# Reading a nanobody interface on glutaredoxin

The starting design is a nanobody set against an acidic, largely helical face of its target, a glutaredoxin from Actinomycetes. All structures and binding effects here are computed, not measured.

Target sequence: MAEGVRGAVLVTLSDREDAEELAEQLLEQGYEPCLVHRDMLAGEDDAEDVDWVIEVHTGPHGGPAVFDEPHLAALAEDYGGFAAAE

Starting design: QVQLQESGGGLVQPGGSLRLSCAASGFDIGSYLLRWYRQAPGEEREFVAFIGLSGRTTNYADSVKGRFTISRDNGKNTLYLQMNSLKPEDTAVYFCVARDGRGERSWGQGTQVTVSS

A model of the two together, with the target as the first chain:
Amino acid sequence: MAEGVRGAVLVTLSDREDAEELAEQLLEQGYEPCLVHRDMLAGEDDAEDVDWVIEVHTGPHGGPAVFDEPHLAALAEDYGGFAAAE
Amino acid sequence: QVQLQESGGGLVQPGGSLRLSCAASGFDIGSYLLRWYRQAPGEEREFVAFIGLSGRTTNYADSVKGRFTISRDNGKNTLYLQMNSLKPEDTAVYFCVARDGRGERSWGQGTQVTVSS
């Protein structure tokens, strides 16, 4: 919503290895993914519900990643996650 | 209970082909991420191939790209690995792995592939 994330696509997965693998595929496709881990609450043991978010701001074409949202969403869904434009 | 059983391994000459199967029971593979791994003696387990939930997304280790093809047949509840142009360095025990969206992994017992003259 904020100006700093306009045109980005956020891909959310629940598994670290899946997120790392998908981020690597996106790098090979010419994207510049940024993988962010959702922090756990202090003193809580909820690791099984942790989200991994791949932030994608630009496509390999140099324009905003939102232009590639259908592609990014299809990849996310095949990994059991989802994509959302921001 | 998730159970996976690999088959189709064996001895083959360099340049030959094999098709591995991984039959699932106790669950429907349609909701699972599926992968093949392999392990040669004295080495760590190595990723080989991935196929996504719809079957549209695949990913391969660089060492097997263009030679191996992963596929899934949800109607037969089976994962496949077609291996062409086999090389001695493909010799390993091959494992299939199913993972749900929460990261639980179920491994098969493995099938031996030996590529030798």

Numbering runs sequentially along each chain, not by an antibody scheme. The binder's Arg35 (CDR1), Arg99 and Arg105 (CDR3) form salt bridges to a patch comprising target Asp15, Glu17, Asp18 and Glu21. CDR2 hydrogen-bonds to target Asp78, while binder Leu33 and Phe50 rest against target Tyr79.

Each candidate mutates the baseline, the best binder so far. Its mutations carry forward only if it becomes the new baseline.

## The acidic patch and target Tyr79

Candidate 1 changes Leu33 to Asp, Asn59 to Lys, Arg99 to Tyr and Gly103 to Ser. Asn59 meets target Glu21 and Gln25, and Gly103 grazes target Asp15. Does this raise, lower or preserve binding?

Result: It sharply lowers predicted binding, and no reliable pose emerges. Removing a positive charge at 99 and adding a negative one at 33 plausibly suits this acidic surface poorly.

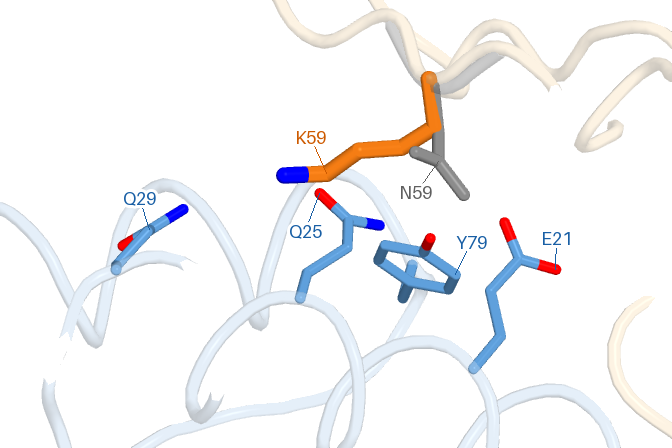
Asn59 to Lys is overlaid on the earlier pose, with the old side chain gray, the new one orange, and target Glu21, Gln25, Gln29 and Tyr79 blue. Dashes in these pictures mark polar contacts in a single prediction; the description keeps to bonds found in a majority of the models.

Candidate 2 changes Leu33 to His, Leu53 to Ala, Arg56 to His and Thr57 to Phe. The original residues touch target Tyr79, Asp78, Ala74 and Leu75. Would it bind more weakly or more strongly than the baseline?

Result: More weakly, by prediction. His33 gains a hydrogen bond to target Asp18 and Phe57 reaches target His71. Losing Leu53's packing and Thr57's side-chain hydrogen bond at target Asp78 may outweigh those gains.

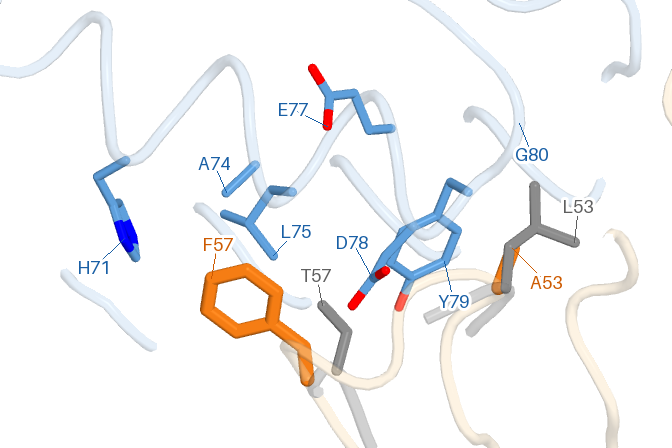
Thr57 to Phe and Leu53 to Ala appear beside target His71, Ala74, Leu75 and Asp78.

Candidate 3 changes Arg35 to Tyr, Leu53 to Ile, Arg99 to His and Gly103 to Pro. Both arginines pair with the acidic patch. How would you characterise the effect?

Result: Very unfavourable: modelled binding suffers, with no dependable pose. Lost charge pairing is a likely cause.

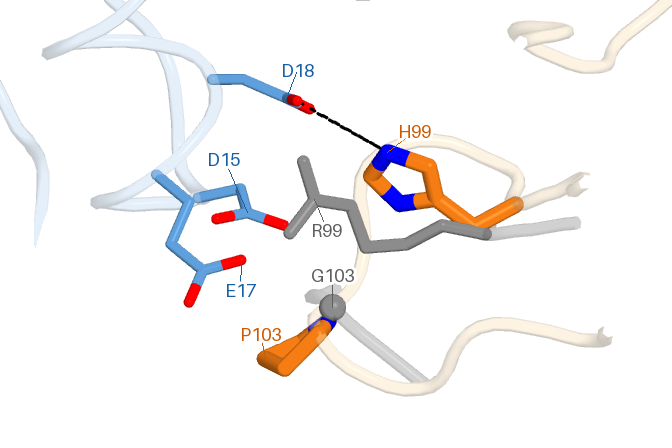
Arg99 to His and Gly103 to Pro appear with target Asp15, Glu17 and Asp18.

Candidate 4 changes only Arg35 to Ser. The arginine bridges target Asp18 and Glu21. Should we expect an improvement?

Result: No, expect a steep decline. The binder cannot be placed with confidence, which suggests that Arg35 is an anchor a short, neutral serine cannot replace.

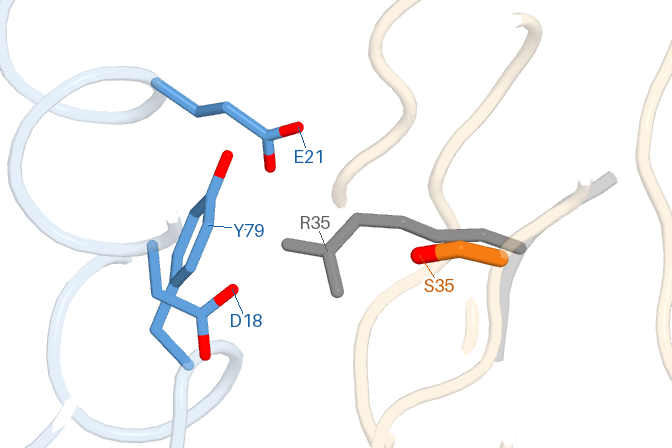
Arg35 to Ser appears with target Asp18, Glu21 and Tyr79.

Candidate 5 changes Phe50 to Leu, replacing a ring that lies against target Glu21 and Tyr79. Does this raise, lower or preserve binding?

Result: It lowers predicted binding. Leucine only brushes those residues, probably because it cannot fill the space the broad ring occupies.

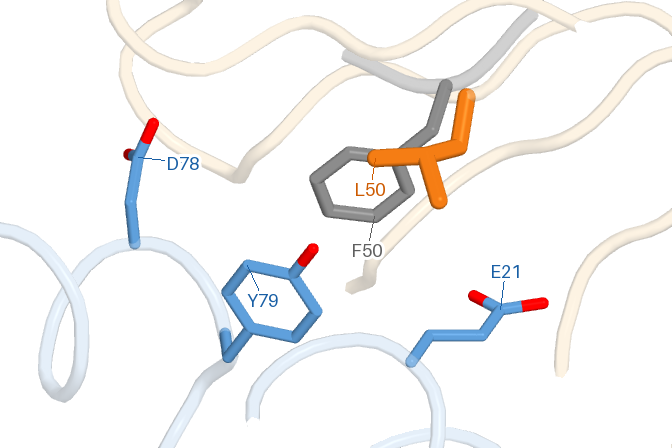
Phe50 to Leu appears with target Glu21, Asp78 and Tyr79.

## Around target Asp78 and Asp18

Candidate 6 changes Leu53 to Ile, Ser54 to Val, Gly103 to Thr and Arg105 to Ile. Leu53 and Ser54 hold target Asp78, while Arg105 pairs with target Asp15 and Glu17. Would binding be weaker or stronger?

Result: Probably neither; the predictions are roughly equal, so the baseline stays. Arg105's salt bridges and Ser54's side-chain hydrogen bond disappear. Perhaps in compensation, Val54 meets target Glu77, and the backbones of binder Gly55 and Arg56 bond to target Asp78.

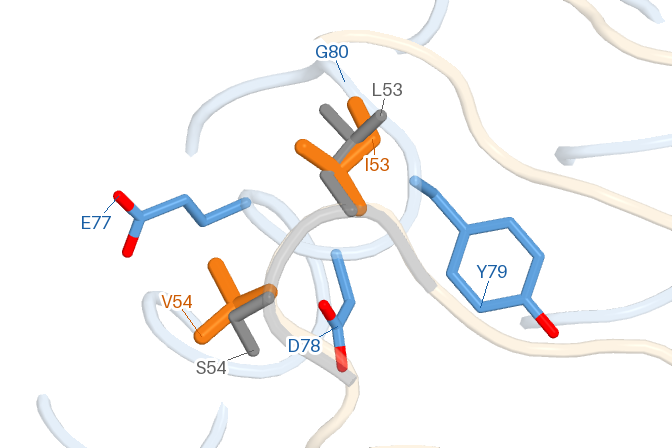
Leu53 to Ile and Ser54 to Val appear beside target Glu77, Asp78, Tyr79 and Gly80.

Candidate 7 changes Leu33 to Met, where leucine leans on target Tyr79. How would you characterise the effect?

Result: Favourable: predicted binding improves, and this becomes the baseline. Met33 keeps target Tyr79 and reaches target Asp18, probably thanks to its longer, flexible chain. Binder Arg105 also gains a salt bridge to that aspartate, while Asn59 loses its hydrogen bond to target Glu21.

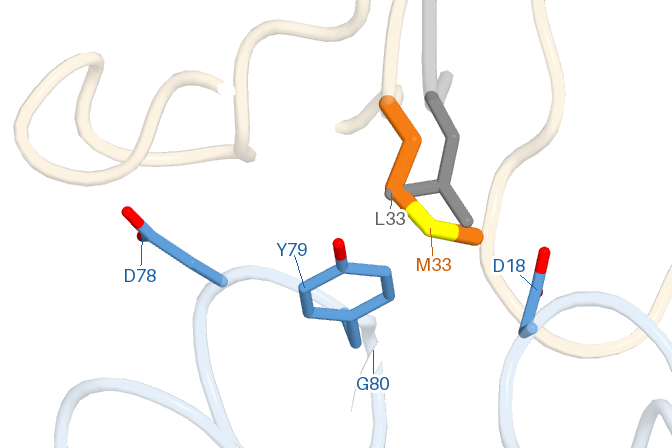
Leu33 to Met appears with target Asp18, Asp78 and Tyr79.

Candidate 8 changes Ser54 to Ile, Arg56 to Lys, Arg102 to Leu and Arg105 to Lys. Ser54 bonds to target Asp78, Arg56 and Arg102 make only glancing contact, and Arg105 pairs with target Asp15, Glu17 and Asp18. Should the binder improve?

Result: No, expect a decline. Ile54 meets target Glu77, but Lys105 retains only target Glu17, and binder Met33 slips off target Asp18. Thinner contact with the acidic patch may contribute, although candidate 6 tolerates losing Arg105.

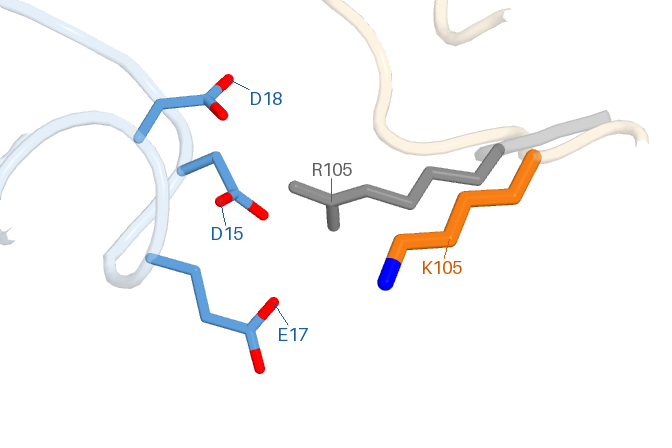
Arg105 to Lys appears with target Asp15, Glu17 and Asp18.

Candidate 9 changes Arg35 to Tyr, Gly52 to Asn, Leu53 to Arg and Arg99 to His. Gly52 and Leu53 sit by target Asp78, and both original arginines pair with target Asp18. Is binding raised, lowered or preserved?

Result: It is greatly lowered in the prediction, with no trustworthy pose. Judging by candidate 4, losing Arg35 could be enough.

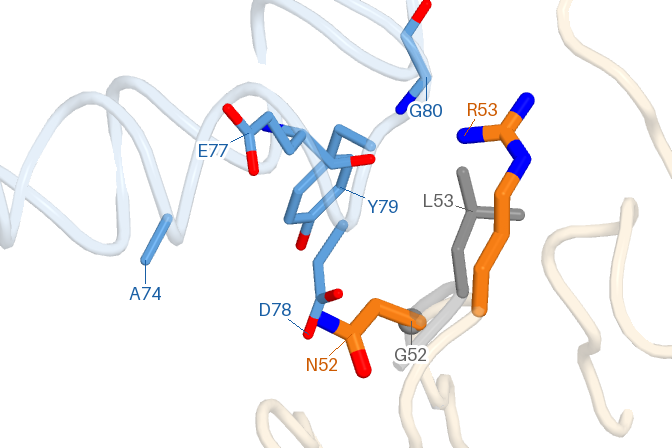
Leu53 to Arg and Gly52 to Asn are overlaid on the earlier pose near target Glu77, Asp78 and Tyr79.

Candidate 10 changes Leu53 to Ile, Arg56 to Lys and Arg102 to Leu. Leu53 holds target Asp78, Arg56 skims it, and Arg102 skims target Ser14. Would binding be weaker or stronger?

Result: Stronger, by prediction, making this the baseline. Ile53 adds a backbone hydrogen bond to target Asp78, and binder Phe47 settles against target Glu21. Lys56 and Leu102 remain peripheral. Better seating may explain the gain, but no single mutation can claim it.

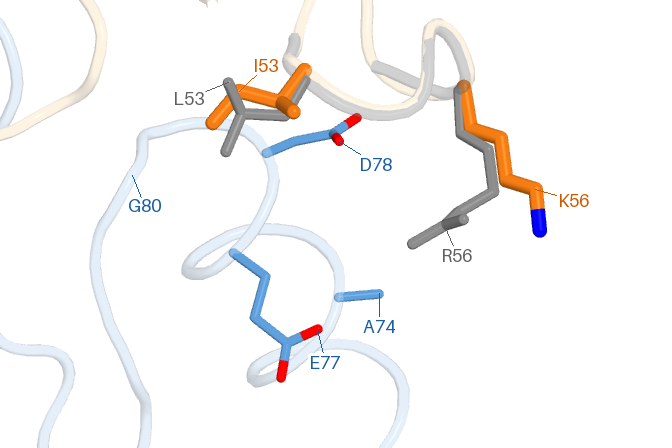
Leu53 to Ile and Arg56 to Lys appear beside target Ala74, Glu77 and Asp78.

## The target's Glu21 to Glu28 stretch and the binder's CDR3

Candidate 11 changes Asn59 to Tyr, Arg99 to Lys, Leu102 to Arg and Gly103 to Asn. Asn59 touches target Gln25, Arg99 engages target Ser14, Asp15 and Asp18, and the others make little contact. How would you characterise the effect?

Result: Favourable: computed binding improves, and all four mutations enter the baseline. Tyr59 lies along target Glu21, Gln25 and Glu28, hydrogen-bonding to the last. Lys99 forms salt bridges with target Asp15 and Asp18, while Arg105 lets go of the latter. Tyrosine's reach along the helix plausibly helps, though it is not tested alone.

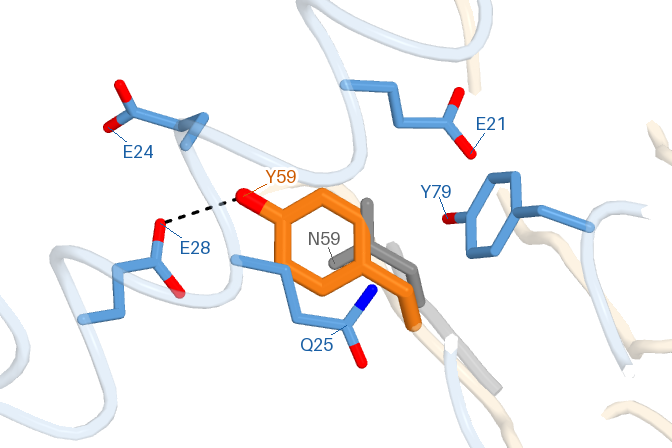
Asn59 to Tyr appears with target Glu21, Gln25 and Glu28.

Candidate 12 changes Phe50 to Leu, Lys99 to Asn, Asn103 to Arg and Arg105 to His. Phe50 rests on target Tyr79, while Lys99 and Arg105 pair with the acidic patch. Should we expect an improvement?

Result: No, expect a large decline, with no reliable pose. Lost charge pairing probably compounds the packing defect seen in candidate 5.

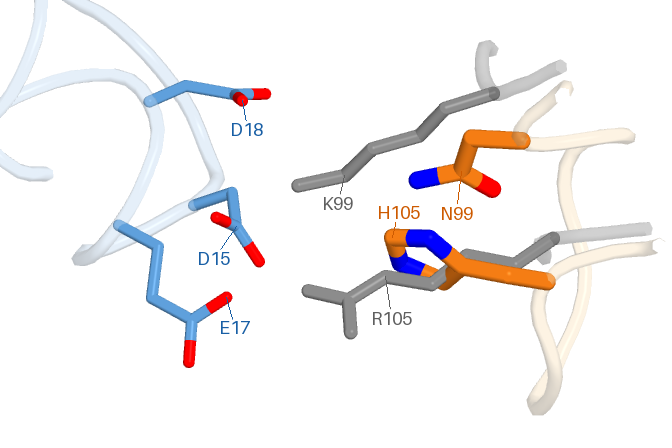
Lys99 to Asn and Arg105 to His are overlaid on the earlier pose near target Asp15, Glu17 and Asp18.

Candidate 13 changes Lys56 to Ala, Tyr59 to Asn, Asn103 to His and Arg105 to Lys. Lys56's backbone bonds to target Asp78, Tyr59 spans the helix, and Arg105 pairs with target Glu17. Does this raise, lower or preserve binding?

Result: It lowers predicted binding. Ala56 keeps the backbone bond, but Asn59 reaches only target Gln25 and Lys105 makes no lasting contact. Either loss could contribute.

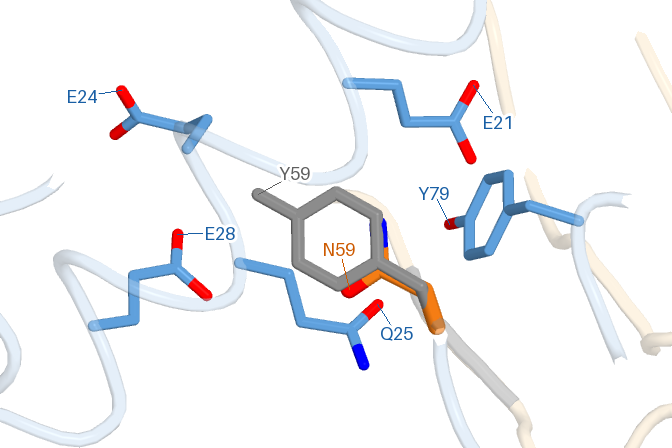
Tyr59 to Asn appears with target Glu21, Gln25 and Glu28.

## The binder's CDR2 and its neighbours

Candidate 14 changes Phe50 to Lys, Ile53 to Thr and Asn103 to Ser. Phe50 and Ile53 contact target Tyr79 and Asp78 respectively, while Asn103 has no steady partner. Would binding be weaker or stronger?

Result: Much weaker, by prediction, and the pose is uncertain. Even on an acidic target, lysine is probably a poor substitute for a packed aromatic ring, though Thr53 may also cost something.

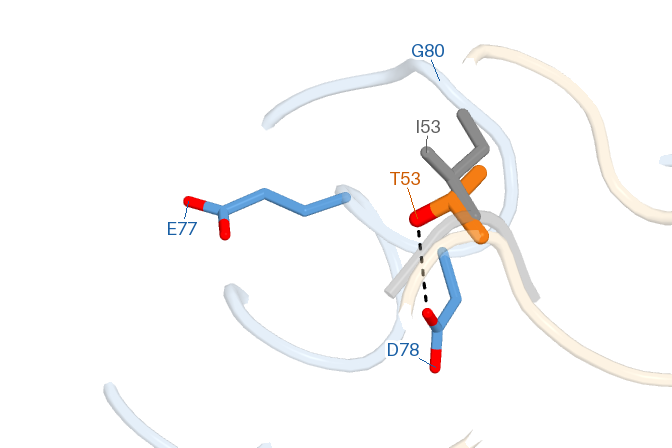
Ile53 to Thr appears with target Glu77, Asp78 and Gly80.

Candidate 15 changes Met33 to Tyr, Tyr59 to His and Gly101 to Leu. Met33 touches target Asp18 and Tyr79, Tyr59 bonds to target Glu28, and Gly101 grazes target Ser14. How would you characterise the effect?

Result: Unfavourable: modelled binding suffers. Tyr33 hydrogen-bonds to target Asp18, and Leu101's backbone to target Ser14. However, His59 falls short of target Glu28, Lys99 no longer packs against target Asp18, and Arg105 releases target Glu17. These losses apparently outweigh the new bonds.

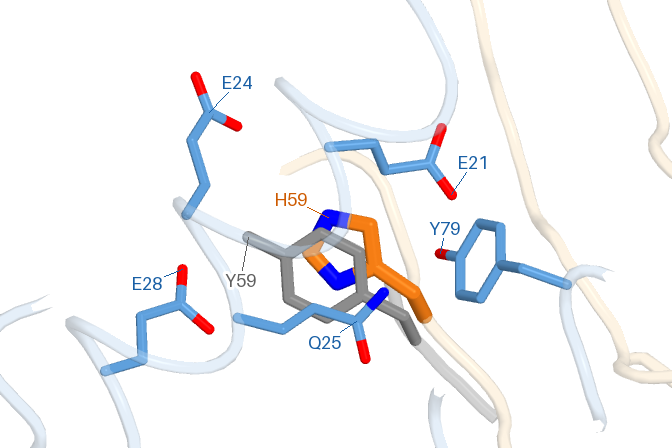
Tyr59 to His appears with target Glu21, Gln25 and Glu28.

Candidate 16 changes Ile53 to Thr, Ser54 to Asn and Tyr59 to Ile. Ile53 and Ser54 hold target Asp78, and Tyr59 covers target Glu21, Gln25 and Glu28. Should the binder improve?

Result: No, expect a large decline. Asn54 bonds to target Asp78 only through its backbone, and Ile59 touches only target Gln25. In the binder's framework, Phe47 leaves target Glu21, while Lys65 and the like-charged Asp62 both part from target Glu28. The hold on that helix seems to loosen.

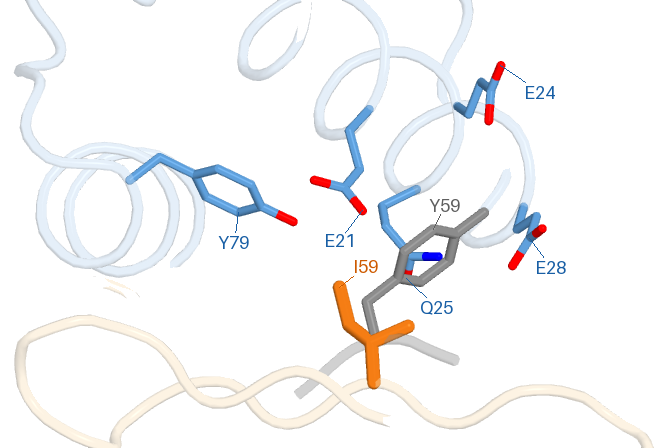
Tyr59 to Ile appears with target Glu21, Gln25 and Glu28.

Candidate 17 changes Ile53 to Val, Ser54 to Ile, Tyr59 to Met and Arg102 to Tyr. The same contacts are involved, plus Arg102's light touch on target Ser14. Is binding raised, lowered or preserved?

Result: Predicted binding is sharply lowered. Ile54 packs against target Ala74, Glu77 and Asp78 but lacks serine's hydroxyl. Met59 keeps only target Gln25, and the same framework contacts vanish, again suggesting that tyrosine helps seat this edge.

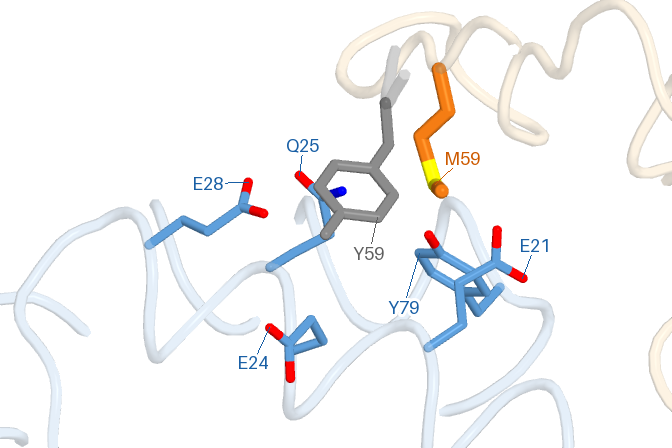
Tyr59 to Met appears with target Glu21, Gln25 and Glu28.

## The whole interface

Candidate 11 is the best design overall, with a confidently modelled interface and far better predicted binding than the start. It carries Leu33 to Met, Leu53 to Ile, Arg56 to Lys, Asn59 to Tyr, Arg99 to Lys and Gly103 to Asn; position 102 is arginine again.

Final design: QVQLQESGGGLVQPGGSLRLSCAASGFDIGSYMLRWYRQAPGEEREFVAFIGISGKTTYYADSVKGRFTISRDNGKNTLYLQMNSLKPEDTAVYFCVAKDGRNERSWGQGTQVTVSS

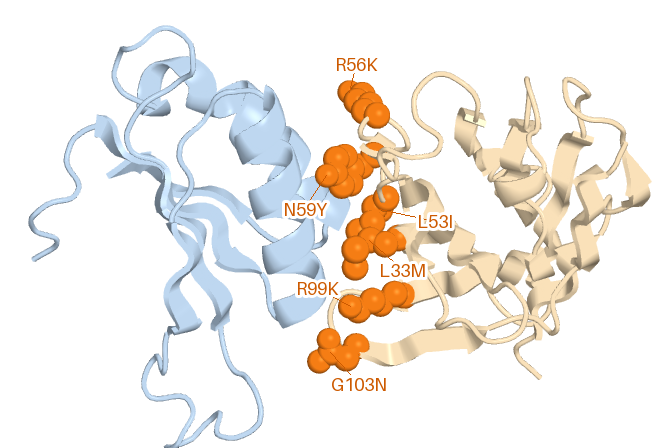
The final complex shows the target in pale blue and the binder in pale orange, with side chains that differ from the start as orange spheres.

The predictions favour positive charge facing the target's acidic patch: arginine at binder position 35, lysine or arginine at 99 and, less strictly, arginine at 105. They favour flexible Met33 and aromatic Phe50 against target Tyr79, and Tyr59 reaching along the helix to target Glu28. Target Asp78 is best served by CDR2 backbone hydrogen bonds, the small hydroxyl side chains of Ser54 and Thr57, and packing from Ile53.

They argue against removing Arg35 or shrinking Phe50. With less certainty, because those mutations come in groups, they also argue against neutralising position 99, putting an acid at 33 or replacing Tyr59 with a side chain that cannot reach target Glu28.